The surface covered by this binder is a small patch of a glutaredoxin from a Candidatus Helarchaeota archaeon. A short loop leads into a helix that displays isoleucine, tryptophan, valine and arginine side chains, with an aspartate and a leucine nearby. The binder, a helical protein of 93 residues, lays its first two helices against this patch. All structures here are computed, and designs are judged by their predicted interfaces, with no affinity measured.

Target sequence: MEPKTVSGNIQKHDVMLYTISTCIWCVRLKNKLKNRDIQYKYIDIDLIPHKEKERIKRQLREVKSRLAFPMMFVDDSFIPNMETDQKIEELVRDGNDV

Starting binder: SKKIEDKVLSKFQAFFDKILSKVKDDKIIAELREIILKLNEVLLKKASLAKEFEKILDKFEAKAKKIDYKDPEEALKLLKDLYKEIKKAAKAN

The predicted pose of the binder on its target:
């Protein structure tokens, strides 16, 4: 399953989201990234085939035993929800360096 | 104020989850998801109206208790009507 890409000028790091399409917290995180012009990829796990959804959930449980969405990864490293705002500021700072 | 806004948004999320859990028709579930997405966009854009939105939600929570979920179209109408009232409140402010 190929993730969807939301274009942005800040591209120094790979930003990947696992989300639920109807989850308001997921919509809020996507908006924060888009408003800061950060390119990111995402999969809405509720909209993909059941077999792929269960495979992705198994992979995510290796990172965190109790799944809570959204889940954000930067360069394949999991960013806990408490740290996402700080990480976004870091991505903007890094992206604006000449 | 942000704590109040997040509390109200969480209350909406719990309501949406409850409605979705009671419907088994895949086509109606897909339509409900589309309405919920539209609702969430308005709720986030106008989060400062959280107290007004909560009053509307309380009314619709009461209406939801009277729905016969064997007819899933009733759930769809409920959320369409909720969307209309949320949009109206958002536009008036």
């Amino acid at each position: 399953m190929e993730p969807k890409t939301v274009s942005g000028n800040i591209q120094k790091h790979d930003v990947m989201l696992y989300t639920i399409s109807t989850c308001i917290w997921c919509v809020r995180l996507k908006n924060k990234l888009k408003n800061r012009d950060i390119q990111y990829k995402y999969i809405d796990i509720d909209l993909i085939p059941h077999k792929e959804k269960e495979r992705i959930k198994r992979q995510l449980r290796e990172v965190k035993s109790r799944l809570a969405f959204p889940m954000m990864f930067v360069d394949d490293s999991f960013i806990p929800n408490m740290e996402t705002d700080q990480k976004i500021e870091e991505l903007v700072r890094d992206g604006n360096d000449v | 104020s942000k704590k109040i806004e997040d509390k109200v948004l969480s209350k909406f999320q719990a309501f949406f989850d409850k409605i979705l859990s009671k419907v088994k028709d895949d086509k109606i579930i897909a339509e409900l998801r589309e309405i919920i997405l539209k609702l969430n966009e308005v709720l986030l854009k106008k989060a400062s109206l959280a107290k007004e939105f909560e009053k509307i939600l309380d009314k619709f929570e009461a209406k939801a208790k009277k729905i016969d979920y064997k007819d899933p179209e009733e759930a769809l109408k409920l959320l369409k009507d909720l969307y209309k009232e949320i949009k109206k409140a958002a536009k008036a402010n």

Each round makes substitutions in the parent, the best binder so far, and is compared with it.

The first round puts methionine in place of Gln13, which hydrogen-bonds to the backbone of target Ile24, and arginine in place of Leu44, which rests on target Ile24, Val27 and Arg28. Predicted affinity is far lower, and the parent stays. No reliable bound structure emerges. Methionine cannot make glutamine's hydrogen bond, and the new arginine may be repelled by target Arg28.

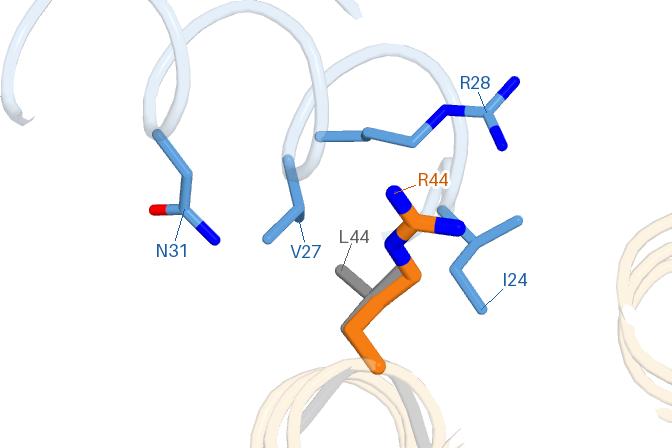
Arginine in place of Leu44, overlaid on the parent's pose near target Ile24, Val27, Arg28 and Asn31, with the old side chain gray, the new one orange and target residues blue. Here and below, any dashes link polar atoms that lie close in one sampled model; the discussion ignores those that don't recur across predictions.

Next, leucine replaces Arg33, which lies against target Thr22 and Leu47 and forms a salt bridge with target Asp46. Isoleucine also replaces Leu43, a contact of target Ile24. The variant scores far below the parent and is dropped. Its placement is uncertain, but leucine cannot supply the salt bridge, a plausible cost.

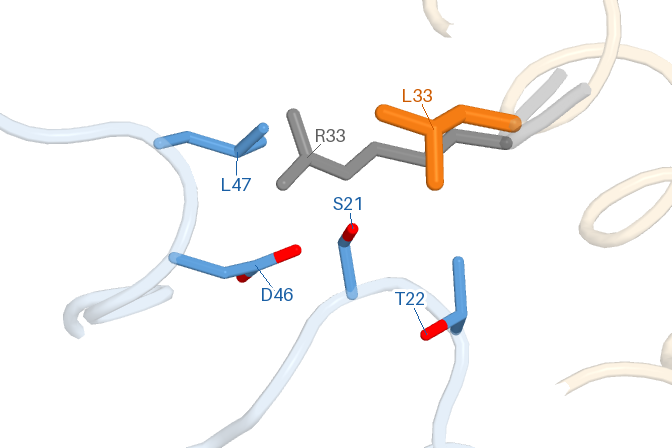
Leucine in place of Arg33, with target Ser21, Thr22, Asp46 and Leu47.

Serine in place of Ile36, which leans on target Thr22, comes with the same isoleucine in place of Leu43, beside target Ile24. This pair ranks far lower and is discarded, with no dependable pose. Serine offers threonine's methyl group little nonpolar surface, though the shared change at 43 could account for both this result and the previous one.

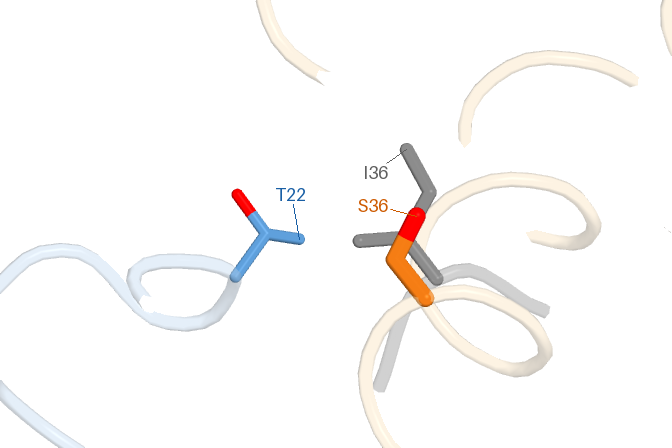
Serine in place of Ile36, beside target Thr22.

The fourth round tries leucine in place of Gln13, the partner of the target's Ile24 backbone, and histidine in place of Arg33, the partner of target Asp46. Predicted affinity falls steeply, leaving the parent unchanged. The model cannot settle on a complex. Both polar links are probably lost, since leucine cannot hydrogen-bond through its side chain and histidine is short and mostly neutral.

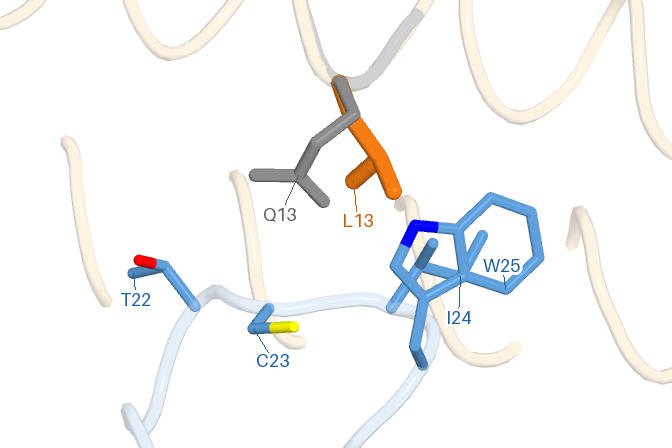
Leucine in place of Gln13, overlaid on the parent's pose near target Ile24 and Trp25.

Glutamine in place of Glu41 is combined with leucine in place of Glu52, on the third helix. Neither glutamate touches the target consistently. The design ranks higher and becomes the parent. Gln41 hydrogen-bonds to target Asn31, while Leu52 has no lasting contact. The new bond may explain the gain, but removing negative charge or stabilizing the binder's helices could also contribute.

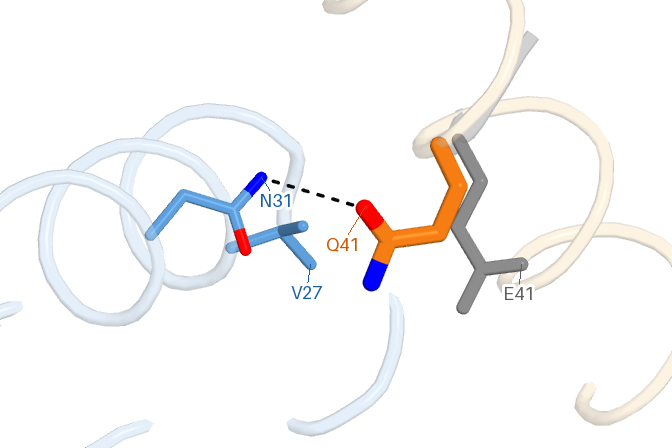
Glutamine in place of Glu41, with target Val27 and Asn31.

Aspartate then replaces Ser10, which grazes target Trp25, and glutamine replaces Leu44, over target Ile24, Val27 and Arg28. The result scores far below the parent and is set aside. With no trustworthy pose, one can only infer that added polarity suits these largely nonpolar neighbors poorly.

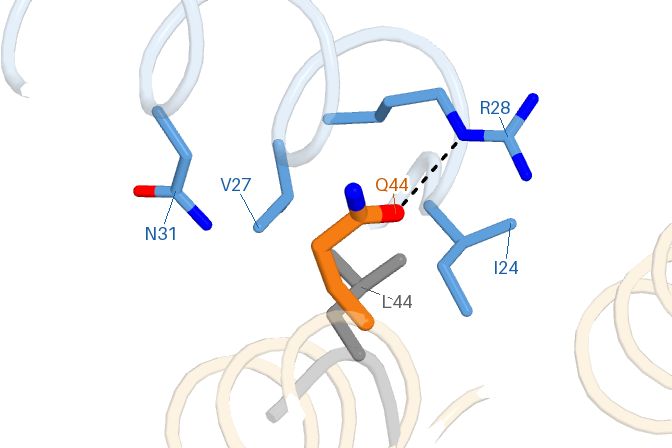
Glutamine in place of Leu44, with target Ile24, Val27, Arg28 and Asn31.

Round seven has asparagine in place of Arg33, which pairs with target Asp46, and tyrosine in place of Leu44, on the target's helix. Predicted affinity is much lower, so neither is kept. The binding mode is unresolved. Asparagine lacks arginine's reach and charge, and tyrosine may fit leucine's space badly.

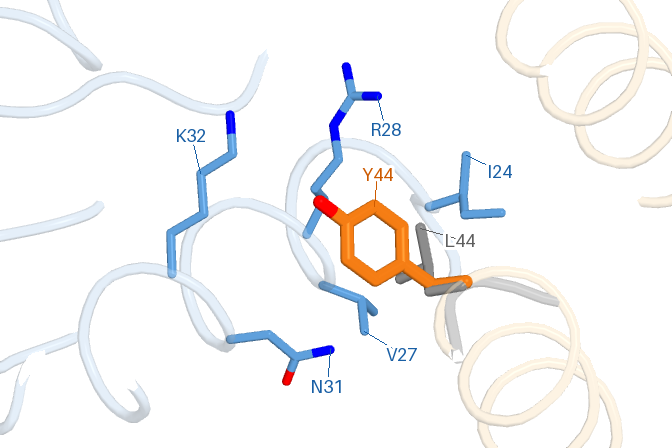
Tyrosine in place of Leu44, overlaid on the parent's pose near target Ile24, Val27, Arg28 and Asn31.

The same residues, with the same target contacts, next give way to glutamate at 33 and isoleucine at 44. The parent remains, as this variant ranks far lower and yields no convincing complex. Glutamate would face target Asp46 with a like charge, and isoleucine, although nonpolar, branches differently from leucine.

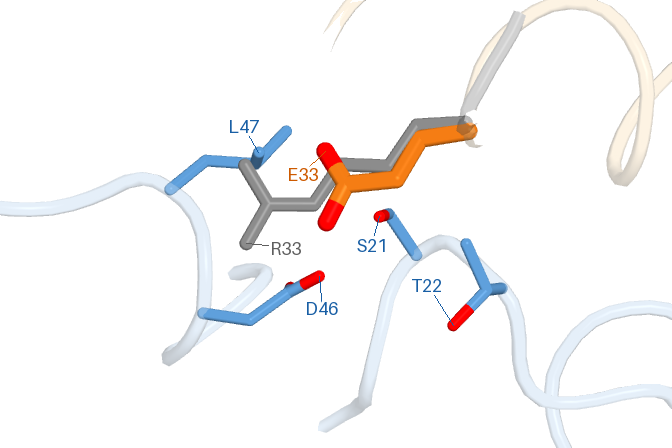
Glutamate in place of Arg33, overlaid on the parent's pose near target Thr22, Asp46 and Leu47.

Tyrosine goes in place of Leu9, which contacts target Ile24 and Trp25. Arginine goes in place of Asn40, which touches target Ile24 and hydrogen-bonds to the backbone of target Thr22. The pair scores far below the parent and is abandoned. No pose is credible, perhaps because the larger side chains crowd the center of the interface.

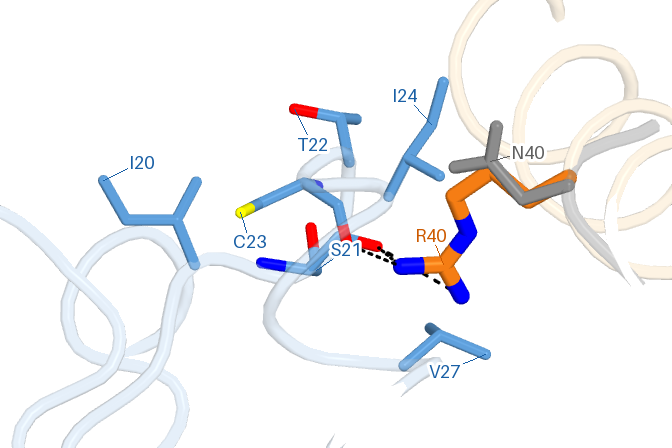
Arginine in place of Asn40, with target Ser21, Thr22, Ile24 and Val27.

Round ten places phenylalanine at both Leu37, which brushes target Ser21 and Val27, and Leu43, which meets target Ile24. Predicted affinity is lower, and the leucines stay. Phe37 reaches target Val27 and Phe43 still meets target Ile24, but binder Leu20 loses its contact with target Thr22, and Gln41 its bond to target Asn31. The rings may gain local contact by displacing the rest of the binder.

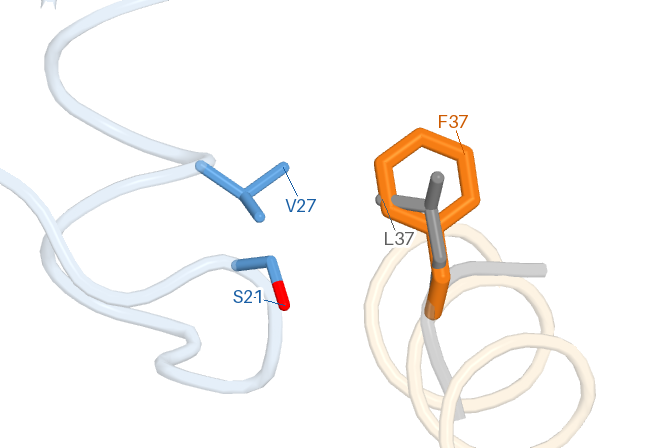
Phenylalanine in place of Leu37, with target Ser21 and Val27.

Aspartate in place of Ile36, against target Thr22, accompanies alanine in place of Leu43, against target Ile24. This design ranks far lower and is not retained. Its position on the target is uncertain. Both changes remove nonpolar surface, and aspartate may also be costly to bury.

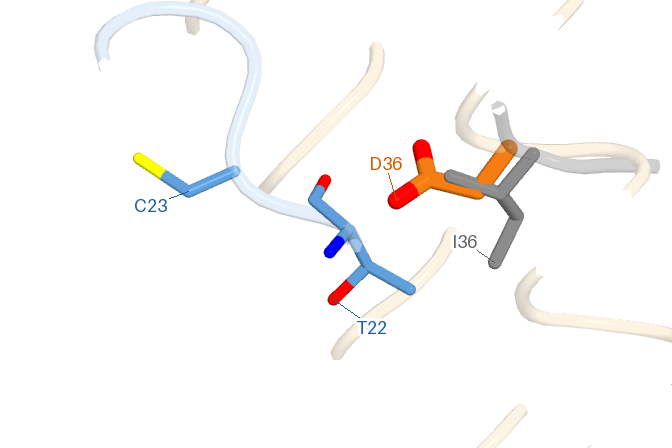
Aspartate in place of Ile36, overlaid on the parent's pose near target Thr22 and Cys23.

Alanine then replaces Ser10, at the edge of target Trp25, and asparagine replaces Gln13, which in this parent both touches target Ile24 and bonds to its backbone. Predicted affinity is far higher, and both are carried forward. Ala10 sits against the tryptophan, Asn13 preserves glutamine's interactions, and binder Asn40 now contacts target Val27. A methyl group by the ring and a shorter amide may together allow a closer fit.

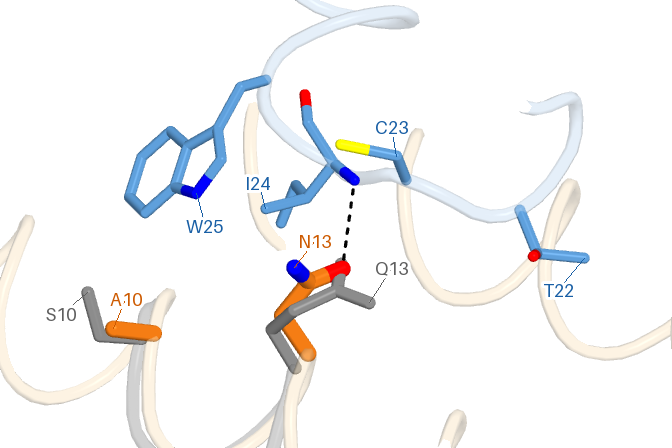
Asparagine in place of Gln13 and alanine in place of Ser10, with target Ile24 and Trp25.

The following round returns glutamine in place of Asn13, at target Ile24, and puts asparagine in place of Asp6, which touches target Trp25 and forms a salt bridge with target Arg28. It scores far below the parent, which stands. Asn6 stays on the tryptophan but makes only a neutral hydrogen bond to the arginine. Gln13 keeps the backbone bond without packing against target Ile24, and binder Asn40 loses target Val27. Either the missing charge or the longer amide could be responsible.

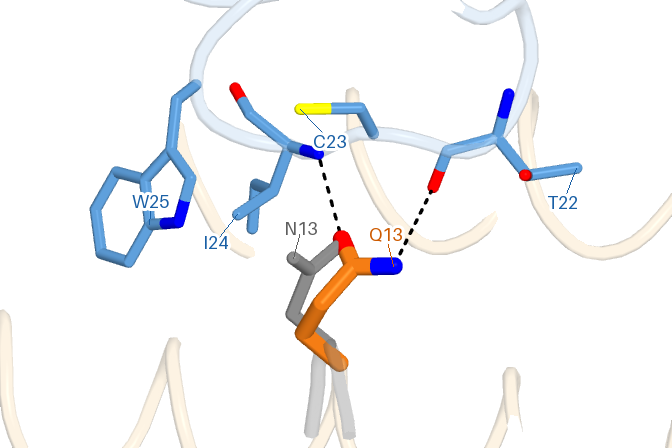
Glutamine in place of Asn13, with target Thr22, Cys23, Ile24 and Trp25.

Isoleucine in place of Leu37, which skims target Ser21 and Val27, is paired with serine in place of Asn40, which bonds to the target's Thr22 backbone and touches its Ile24 and Val27. The variant ranks higher and takes over as parent. Ile37 settles on target Ser21, while Ser40 retains only target Val27. Binder Phe16 now reaches target Ile24 as Leu43 leaves it, and Gln41 gains target Val27. The smaller residue at 40 may permit repacking worth more than the lost hydrogen bond.

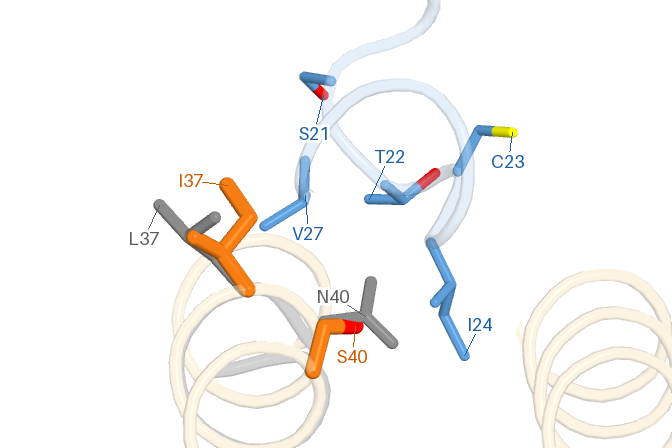
Serine in place of Asn40 and isoleucine in place of Leu37, with target Ser21, Thr22, Ile24 and Val27.

Round fifteen puts glycine in place of Ile37, on target Ser21, and aspartate in place of Leu44, on target Ile24, Val27 and Arg28. Predicted affinity drops sharply, and the parent is kept. Asp44 gains a salt bridge to target Arg28 and a hydrogen bond to target Asn31 but gives up the isoleucine and valine, while Gly37 makes no stable contact. The polar gains apparently cannot offset the lost packing, and glycine may also weaken the helix.

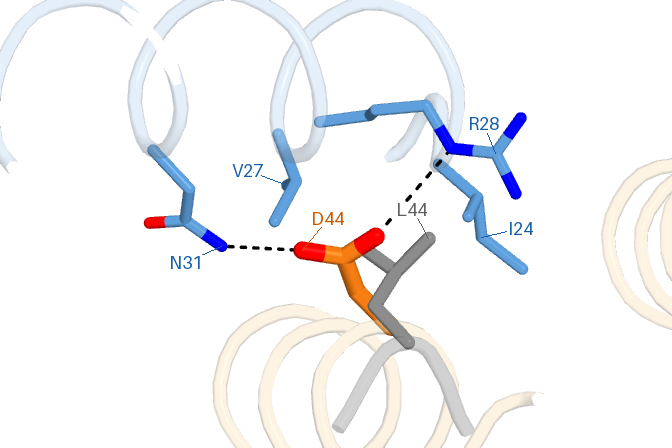
Aspartate in place of Leu44, with target Ile24, Val27, Arg28 and Asn31.

Methionine replaces Leu9, against target Ile24 and Trp25, and isoleucine replaces Phe12, which only just reaches target Ile24. The design scores below the parent and is passed over. Met9 keeps the same partners, and Ile12 has no persistent contact. So small a change in contacts does not explain the decline.

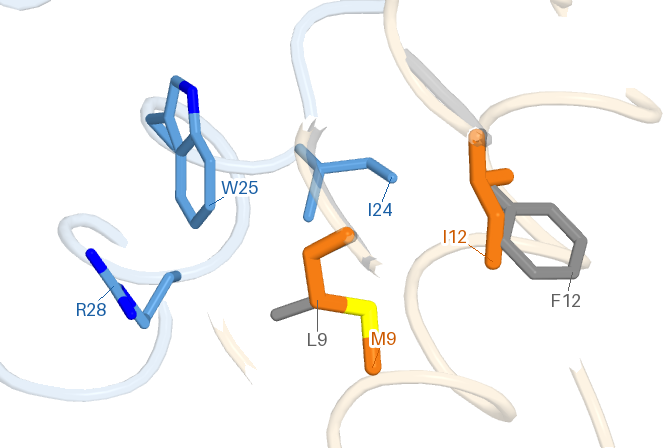
Methionine in place of Leu9 and isoleucine in place of Phe12, with target Ile24, Trp25 and Arg28.

Tyrosine in place of Phe16, on target Ile24, comes with phenylalanine in place of Leu44, on target Ile24, Val27 and Arg28. The pair ranks lower and is not adopted. Tyr16 only brushes target Thr22 and Ile24, whereas Phe44 adds target Asn31 to leucine's partners. Binder Arg33 gains a hydrogen bond to target Ser21, and Ser40 shifts from target Val27 to Ile24, but binder Asp6 and Ile37 lose their packing on target Trp25 and Ser21, respectively. The extra bulk seems to disturb the overall fit.

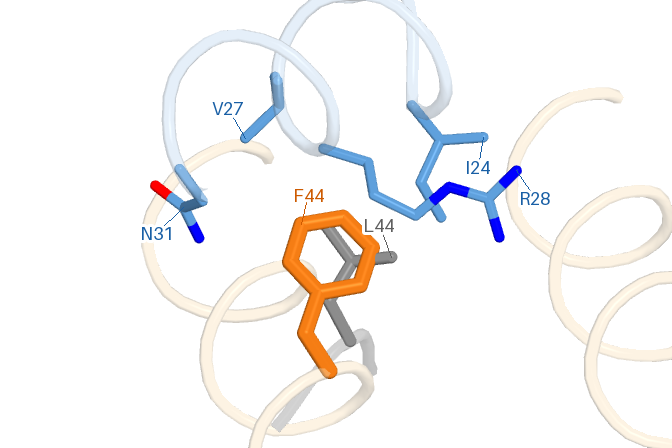
Phenylalanine in place of Leu44, with target Ile24, Val27, Arg28 and Asn31.

The best design is therefore the parent from round fourteen, carrying Ala10, Asn13, Ile37, Ser40, Gln41 and Leu52. It ranks far higher than the starting binder, and its interface is predicted with confidence.

Final binder: SKKIEDKVLAKFNAFFDKILSKVKDDKIIAELREIIIKLSQVLLKKASLAKLFEKILDKFEAKAKKIDYKDPEEALKLLKDLYKEIKKAAKAN

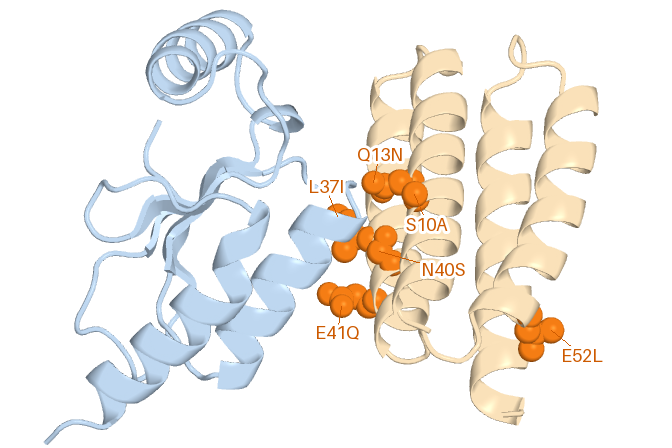
The whole final complex, with the target pale blue, the binder pale orange and side chains that differ from the start as orange spheres.

On this target, the predictions favor close nonpolar packing flanked by complementary charges, although paired substitutions leave each position's share uncertain. Binder Leu9, Phe16 and Leu44 surround target Ile24, with Leu9 also covering target Trp25 and Leu44 covering target Val27 and Arg28. Binder Leu20, Ile36 and Ile37 provide aliphatic cover for the target's Ser21 and Thr22 loop. At the edges, the predictions favor an acid at binder position 6 for target Arg28 and a long basic side chain at 33 for target Asp46. They also favor a short amide at 13 for the target's Ile24 backbone, a neutral amide at 41 for target Asn31, and small residues at 10 and 40.

The changes to avoid, by these predictions, are removing either salt bridge, making position 13 nonpolar or 36 polar, and adding bulk at 9, 16, 37 or 40. Leucine is best kept at 43 and 44, since every variant substituted at either position ranks lower than its parent, even when it makes new contacts.